Client: The target is the DUF192 domain-containing protein from Ramlibacter.

Target sequence: MNLVRCKFTIDGHELDAYVARSDEQRALGLMHVAELGDNEGMLFVCDECEVQSFWMKDTPVALSIAFLDEDGTVLHTEDMEPHSLDSHTCEHEVRYVLEVPQGWFAERGIGAGARVEGPTFLPAAELSEGTRAPVPD

Starting binder: EYAWLYFFDENGKKISYEESLKIYEENKDIILKEVVKEAEEVREEGLSPIFPTSVKIDGKEIDILVILEN

Here is the predicted structure of the unmutated complex.
């Protein structure tokens, strides 16, 4: 798995997450991953803000999923069972989904309304304070 | 072509604008090498022009949000 890894904080609790942003990366997810560290997860960045559907096909690690709004606010969480083909969705249209070890959210009191902070969740007010850099074509 | 860069510390917290400028100016070559590499993948695969990446500076991981300018 050759994914970018970034650091996030959810209500003060640290998480080291792989970032899946291509179609292939998102489809693979954590499939065939035998172990996930206690504070490791995966952030899915979807192409469109829409109702997203996730499952645990070929996924041996028990996970919990969080559906996030554009600001990184947790909208909904669910537990997901290894290898299950059950579909997990949220009534809200979302672009961001976060998978963590099952129980990780509950053990930390994280539920709807919690805030994820990190590179993908920069408040709009902070966008004016970016560093501009040349990037050759 | 240009990109807007936003820097984050080891805890995922946004680094201040003033400190970010210092980090960028002192580590420009390392940062740009990584940003250009990821930007090429974005262009080749048609990915979002808004993406996170990471560099190691003085033994610390510094995460960067990149927004490619059109």
């Amino acid at each position: 798995m050759n994914l970018v890894r970034c650091k996030f904080t959810i209500d003060g609790h640290e998480l080291d997450a792989y970032v899946a942003r291509s179609d292939e990366q998102r489809a693979l997810g954590l499939m065939h991953v035998a172990e996930l560290g206690d504070n490791e997860g995966m952030l899915f960045v979807c192409d469109e803000c829409e109702v997203q559907s996730f499952w645990m096909k070929d996924t041996p690690v028990a996970l919990s999923i969080a559906f996030l709004d554009e600001d990184g606010t947790v909208l909904h969480t669910e537990d997901m069972e290894p290898h299950s083909l059950d579909s997990h969705t949220c009534e809200h249209e979302v672009r961001y989904v976060l998978e963590v070890p099952q129980g990780w959210f509950a053990e930390r009191g994280i539920g709807a309304g919690a805030r994820v902070e990190g590179p993908t969740f920069l408040p709009a007010a902070e966008l004016s304070e970016g560093t501009r850099a040349p990037v050759p074509d | 072509e240009y990109a807007w860069l936003y820097f984050f510390d080891e805890n995922g917290k946004k680094i201040s604008y003033e400190e970010s400028l210092k980090i960028y100016e002192e580590n420009k070559d390392i940062i740009l090498k990584e940003v250009v590499k990821e930007a090429e993948e974005v262009r080749e695969e048609g990915l979002s022009p808004i993406f996170p990446t990471s560099v190691k500076i003085d033994g610390k991981e510094i995460d960067i949000l990149v927004i490619l300018e059109n």

Consultant: All structures and outcomes here are computed predictions, so real binding may differ.

Client: What do E10Y, N11R and F51Q do to the starting binder?

Consultant: They are predicted to be tolerated, without gain, so the start remains the baseline. R11 keeps a backbone hydrogen bond to target T9, Y10 only grazes the target, and position 51 trades packing against target R21 for a hydrogen bond to it.

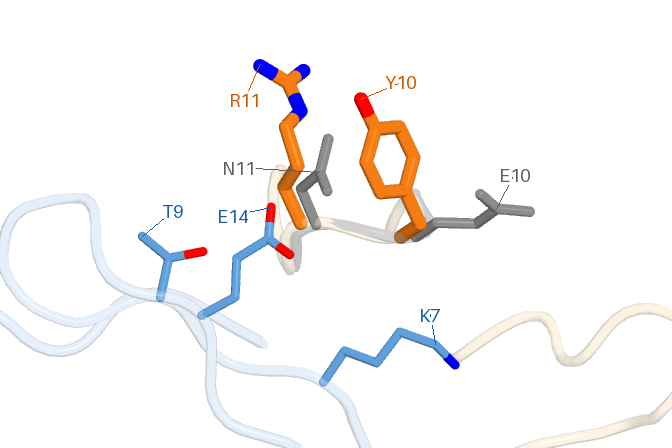
N11R and E10Y near target K7, T9 and E14, with old side chains gray, new ones orange and target residues blue. Here and below, any dashes link polar atoms that lie close in one sampled model; some don't hold up in repeat predictions, and the text doesn't count them.

Client: And Y2D, E10K and E38K?

Consultant: The predicted effect is neutral, and the baseline stays. D2 gives up packing on target A133 and P134 but forms a salt bridge with target R132, while binder E69 loses its own. Reversing the charge at 38 removes a bridge to target R21.

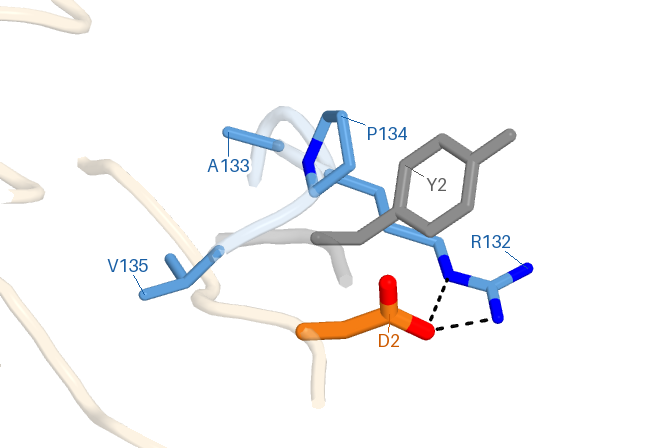
Y2D beside target residues R132 to V135.

Client: What about E1G with Y2E?

Consultant: This design is predicted to bind more tightly and becomes the baseline. Glycine removes a negative charge near target D137, and its backbone now hydrogen-bonds to that residue as well as target V135. E2 exchanges aromatic packing for a salt bridge with target R132. Better charge matching at either position may be responsible.

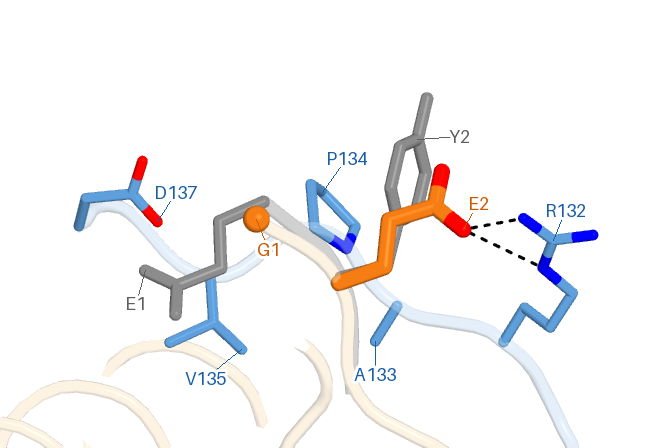
E1G and Y2E with target R132, V135 and D137.

Client: How do S20K, L21Y and E45Y fare?

Consultant: The modelled interface deteriorates, so they are dropped. K20 gains a hydrogen bond to the backbone of target E129, but neither tyrosine finds a lasting partner. Binder Y17 also loses its packing against target E129 and G130, which may outweigh the gain.

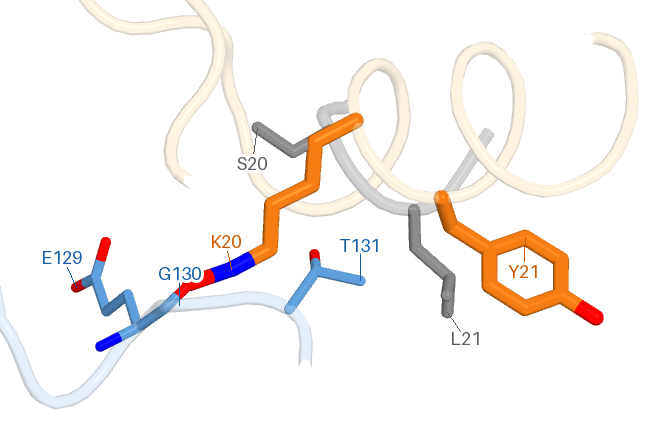
S20K and L21Y near target E129, G130 and T131.

Client: What happens with Y6K and F51H?

Consultant: They are predicted to be severely damaging. In the baseline, Y6 lies against target L122, L127 and G130 and hydrogen-bonds to the L127 backbone, while F51 rests on target R21. The variant cannot be placed reliably, so its contacts are unknown, but lysine plausibly suits that leucine patch poorly.

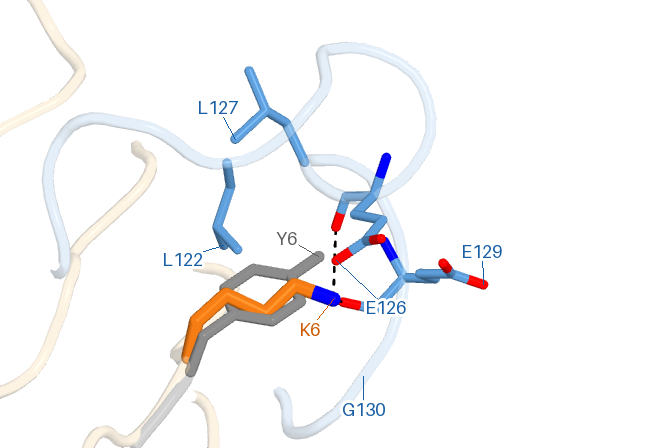
Y6K among target L122, L127 and G130.

Client: And K28P, E41I and V55A?

Consultant: The predicted effect is positive, and all three enter the baseline. E41 only brushes target R21 and Q25, and none of the new residues makes a stable target contact. Binder K13 gains packing on target E117, but the contacts do not really explain the improvement.

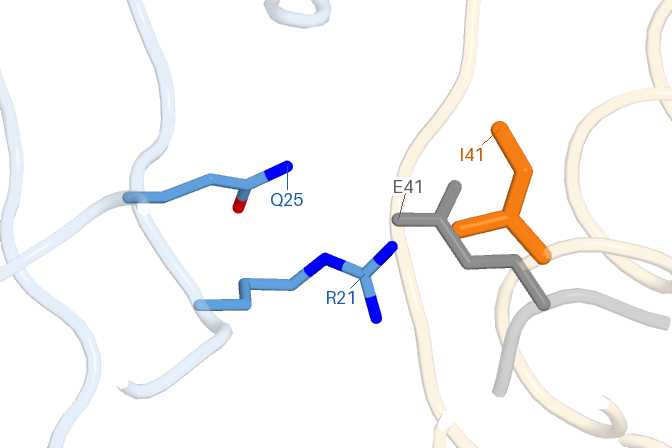
E41I near target R21 and Q25.

Client: What do E2Y, A39R and E61R give?

Consultant: They are predicted to strengthen binding and are carried forward. The restored Y2 covers target R132, A133 and P134 at the cost of a salt bridge. From the second helix, R39 reaches further than alanine, packing on target V135 and hydrogen-bonding to the backbone of P136 and D137. R61, replacing a marginal contact, pairs with target D16 despite the target's positive R5 and K7 nearby. The credit cannot be divided.

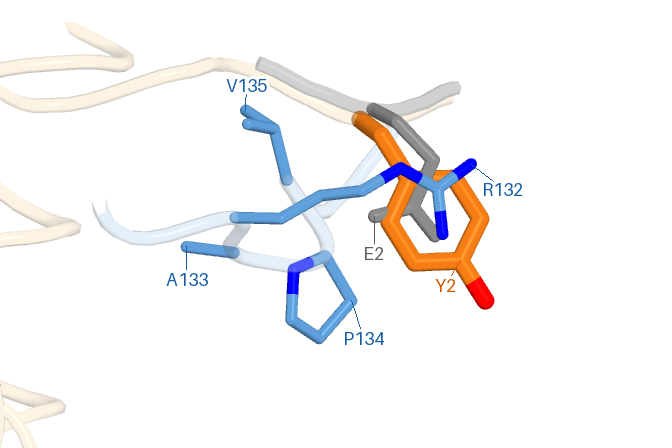
E2Y alongside target R132, A133 and P134.

Client: How about K14I, Y17I and E69M?

Consultant: This design is predicted to bind much more weakly. I14 adds packing on target E126 and E129, but I17 loses the tyrosine's contact with target G130, and uncharged M69 cannot keep the salt bridge to target R132. Either loss could matter, and the baseline stands.

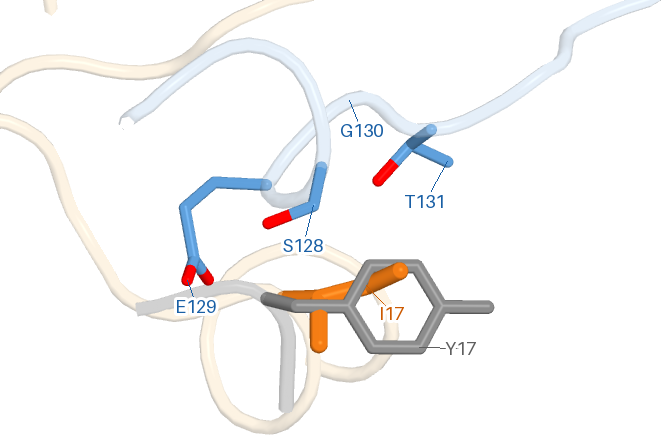
Y17I beside target residues S128 to T131.

Client: And K14L, Y24N and L65A?

Consultant: The modelled interface deteriorates sharply. L14 broadens its contacts as isoleucine does, but N24 gives up the first helix's aromatic packing on target T131 and A133, and A65 reaches target P119 but no longer L122. The smaller side chains probably leave gaps, though losing K14 could also hurt.

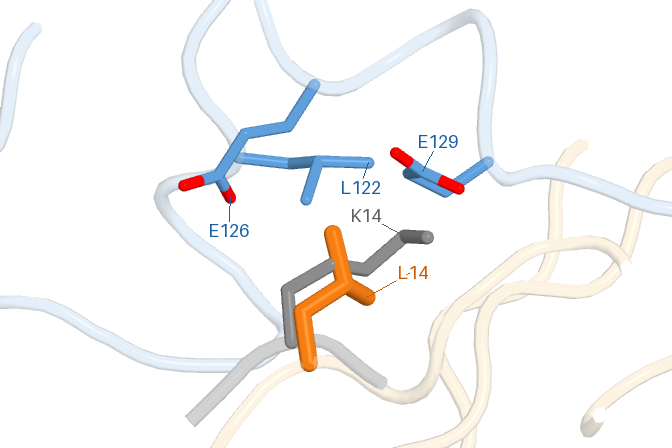
K14L with target L122, E126 and E129.

Client: What follows from Y2E, F7T and T53F?

Consultant: The predicted effect is strongly negative. E2 swaps contact with target P134 for a bridge to R132, an exchange already seen in an improved design. Positions 7 and 53 hardly meet the target before or after, so their mutations may instead disturb the binder's own strands.

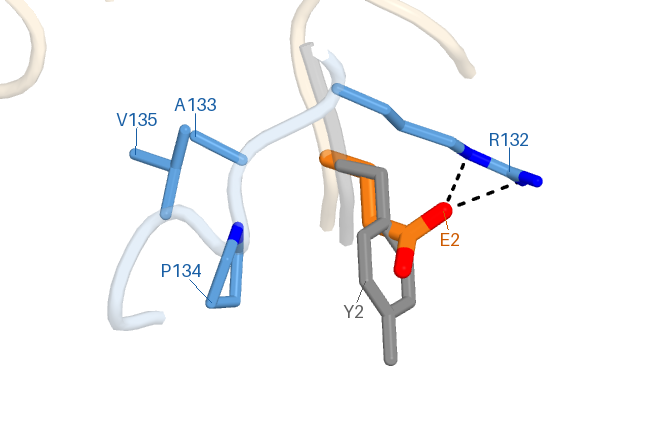
Y2E facing target residues R132 to V135.

Client: What about F51D with R61F?

Consultant: The pair is predicted to be highly damaging, with no dependable bound arrangement. It removes both the ring lying against target R21 and the charge that pairs with target D16. Aspartate is also a poor strand former, which might unsettle the binder's second strand.

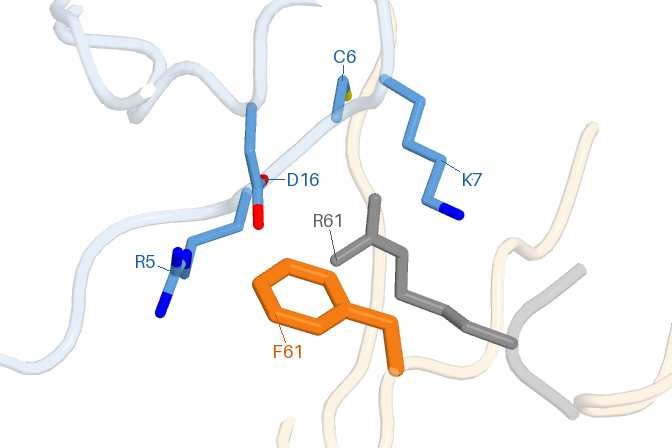
R61F near target R5, K7 and D16.

Client: And Y2Q, W4T and E10N?

Consultant: These are predicted to weaken binding greatly, leaving the binder's placement uncertain. In the baseline, Y2 and W4 both pack against target R132, with W4 also covering target G130. E10 bonds to target K7 through its backbone, which asparagine could also do, so the missing rings are the likelier cause.

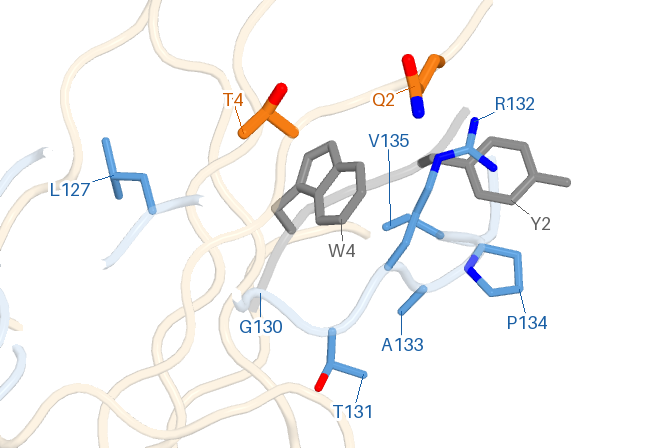
Y2Q and W4T, laid onto the earlier design's pose, near target residues G130 to V135.

Client: How do N11K, R61W and E69Y compare?

Consultant: Predicted binding is about level, so they are not adopted. The salt bridges to target D16 and R132 disappear, while K11 packs on target E14 and makes a backbone hydrogen bond to target T9. Binder G12 also bonds to target G118. Either the bridges are dispensable or these loop contacts compensate.

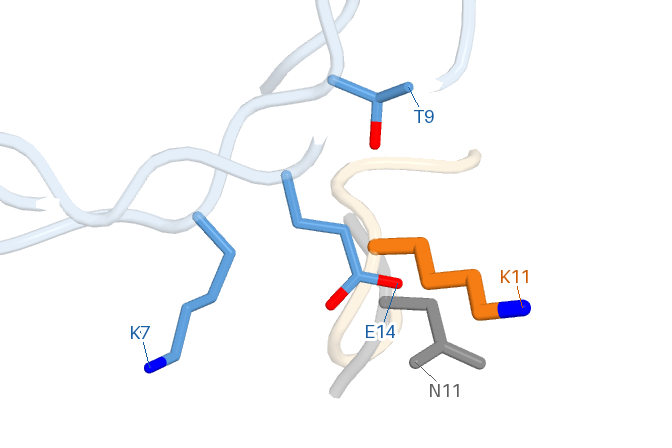
N11K beside target K7, T9 and E14.

Client: What do K13E, E38V and R43Y do?

Consultant: They make the modelled interface deteriorate markedly. K13E replaces the partner of target E117 with a like charge, and V38 loses both packing on target V4 and the bridge to R21. Position 43 has little contact to lose. Since E38K appears in a tolerated design, K13E is a reasonable but unproven suspect.

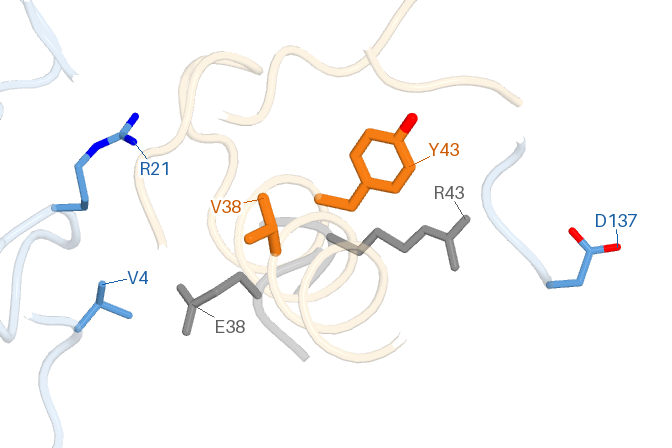
E38V and R43Y with target V4, R21 and D137.

Client: And Y2E, R61D and D63Y?

Consultant: They are predicted to be tolerated, leaving the baseline in place. E2 again pairs with target R132, and D61 loses touch with the target. Y63 gives up a hydrogen bond to the backbone of target K7 but packs against target C6, K7 and P119, perhaps offsetting the losses.

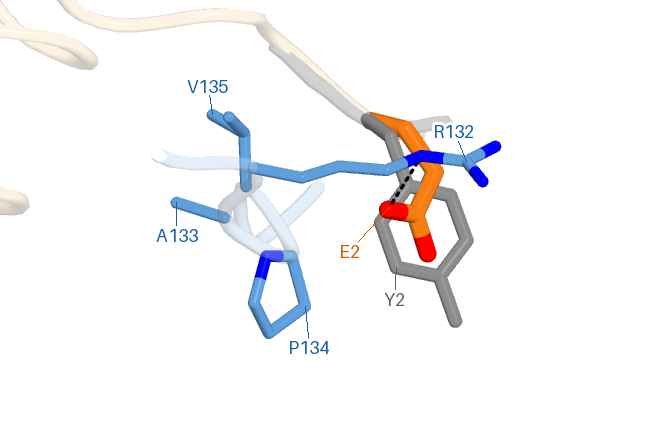
Y2E next to target R132, A133 and P134.

Client: What about A3F, E45Q and D63V?

Consultant: Much weaker binding is predicted, and no trustworthy complex emerges. A3 pairs backbone to backbone with target A133, where a bulky ring may not fit. The hydrogen bonds from E45 to target S22 and from D63 to target K7 are also at stake, so the cause remains open.

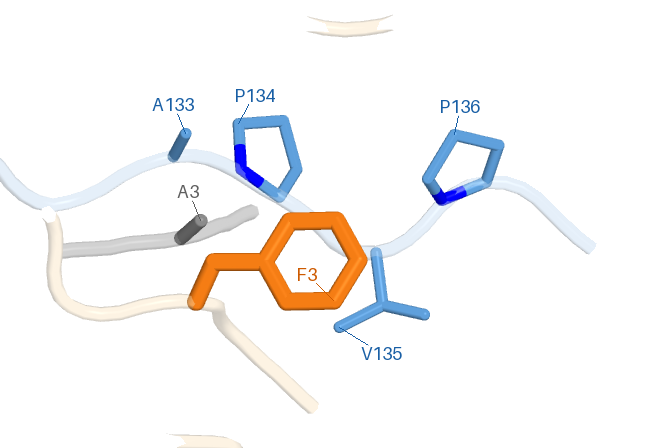
A3F beside target residues A133 to P136.

Client: How does a design with Y2A, F8M and L47F do?

Consultant: Its predicted effect is heavily negative. A2 keeps target R132 but loses A133 and P134, M8 loses target G118, and F47 shifts from target R21 to target D47 while retaining S22. Thinner packing at several sites may add up.

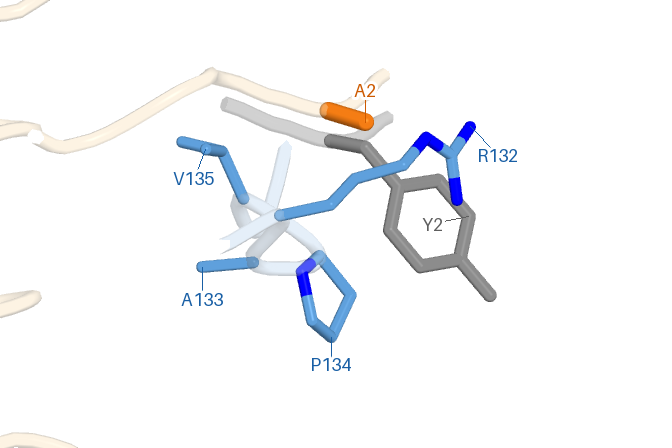
Y2A near target residues R132 to V135.

Client: And F7V, G12K and Y17I?

Consultant: They are predicted to weaken binding. Yet K12 adds packing and a salt bridge with target E14, I17 still contacts target E129 and G130, and V7 loses only a glancing contact. The contacts do not explain this, though losing a flexible loop glycine or two rings might strain the binder's fold.

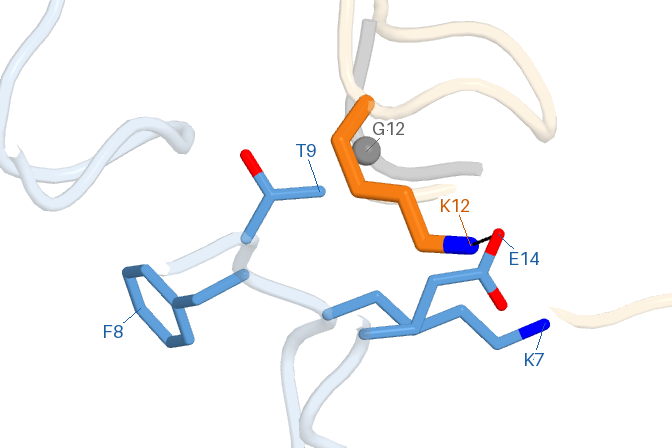
G12K with target K7, F8, T9 and E14.

Client: What happens with F8M, V42A and S48D?

Consultant: Predicted binding is essentially unchanged, as is the baseline. M8 loses target G118 but holds P119 and L122, A42 stays peripheral, and D48 gains a bridge to target R95. Methionine thus seems acceptable at 8, pointing toward Y2A or L47F in the earlier decline, unless the new bridge masks a cost.

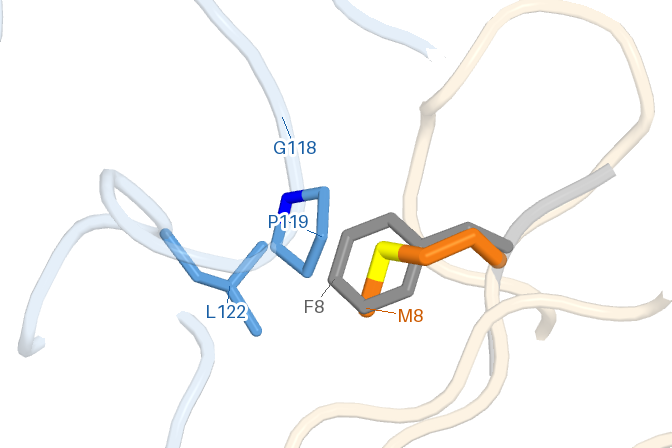
F8M against target G118, P119 and L122.

Client: Which design is best overall?

Consultant: The one carrying E1G, K28P, A39R, E41I, V55A and E61R, with tyrosine restored at position 2. It is predicted to bind far more tightly than the start, and its interface is modelled with confidence.

Final binder: GYAWLYFFDENGKKISYEESLKIYEENPDIILKEVVKEREIVREEGLSPIFPTSAKIDGKRIDILVILEN

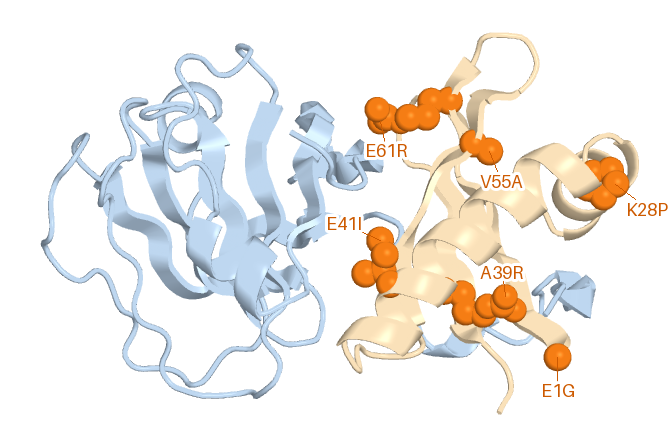
The whole final complex, with the target pale blue, the binder pale orange and side chains that differ from the start as orange spheres.

Client: What does this target want from a binder?

Consultant: The predictions favor a strand whose positions 1, 3 and 5 pair with the backbone of target V135, A133 and T131, with small side chains at 1 and 3. Around it they favor aromatic W4, Y6, Y17 and Y24, plus sizeable hydrophobic residues at 8 and 65 over target P119 and L122. Position 2 can meet target R132 with either a ring or an acid.

Further out, the best modelled design places K13 against target E117, R39 against the backbone of target P136 and D137, and E38, L47 and F51 around target R21. The salt bridges from binder positions 61 and 69 appear replaceable.

Because the mutations come in groups, these assignments are inferences. Still, the predictions argue against stripping the rings at 4, 6, 17 or 24, crowding position 3, or putting an acid at 13 or 51.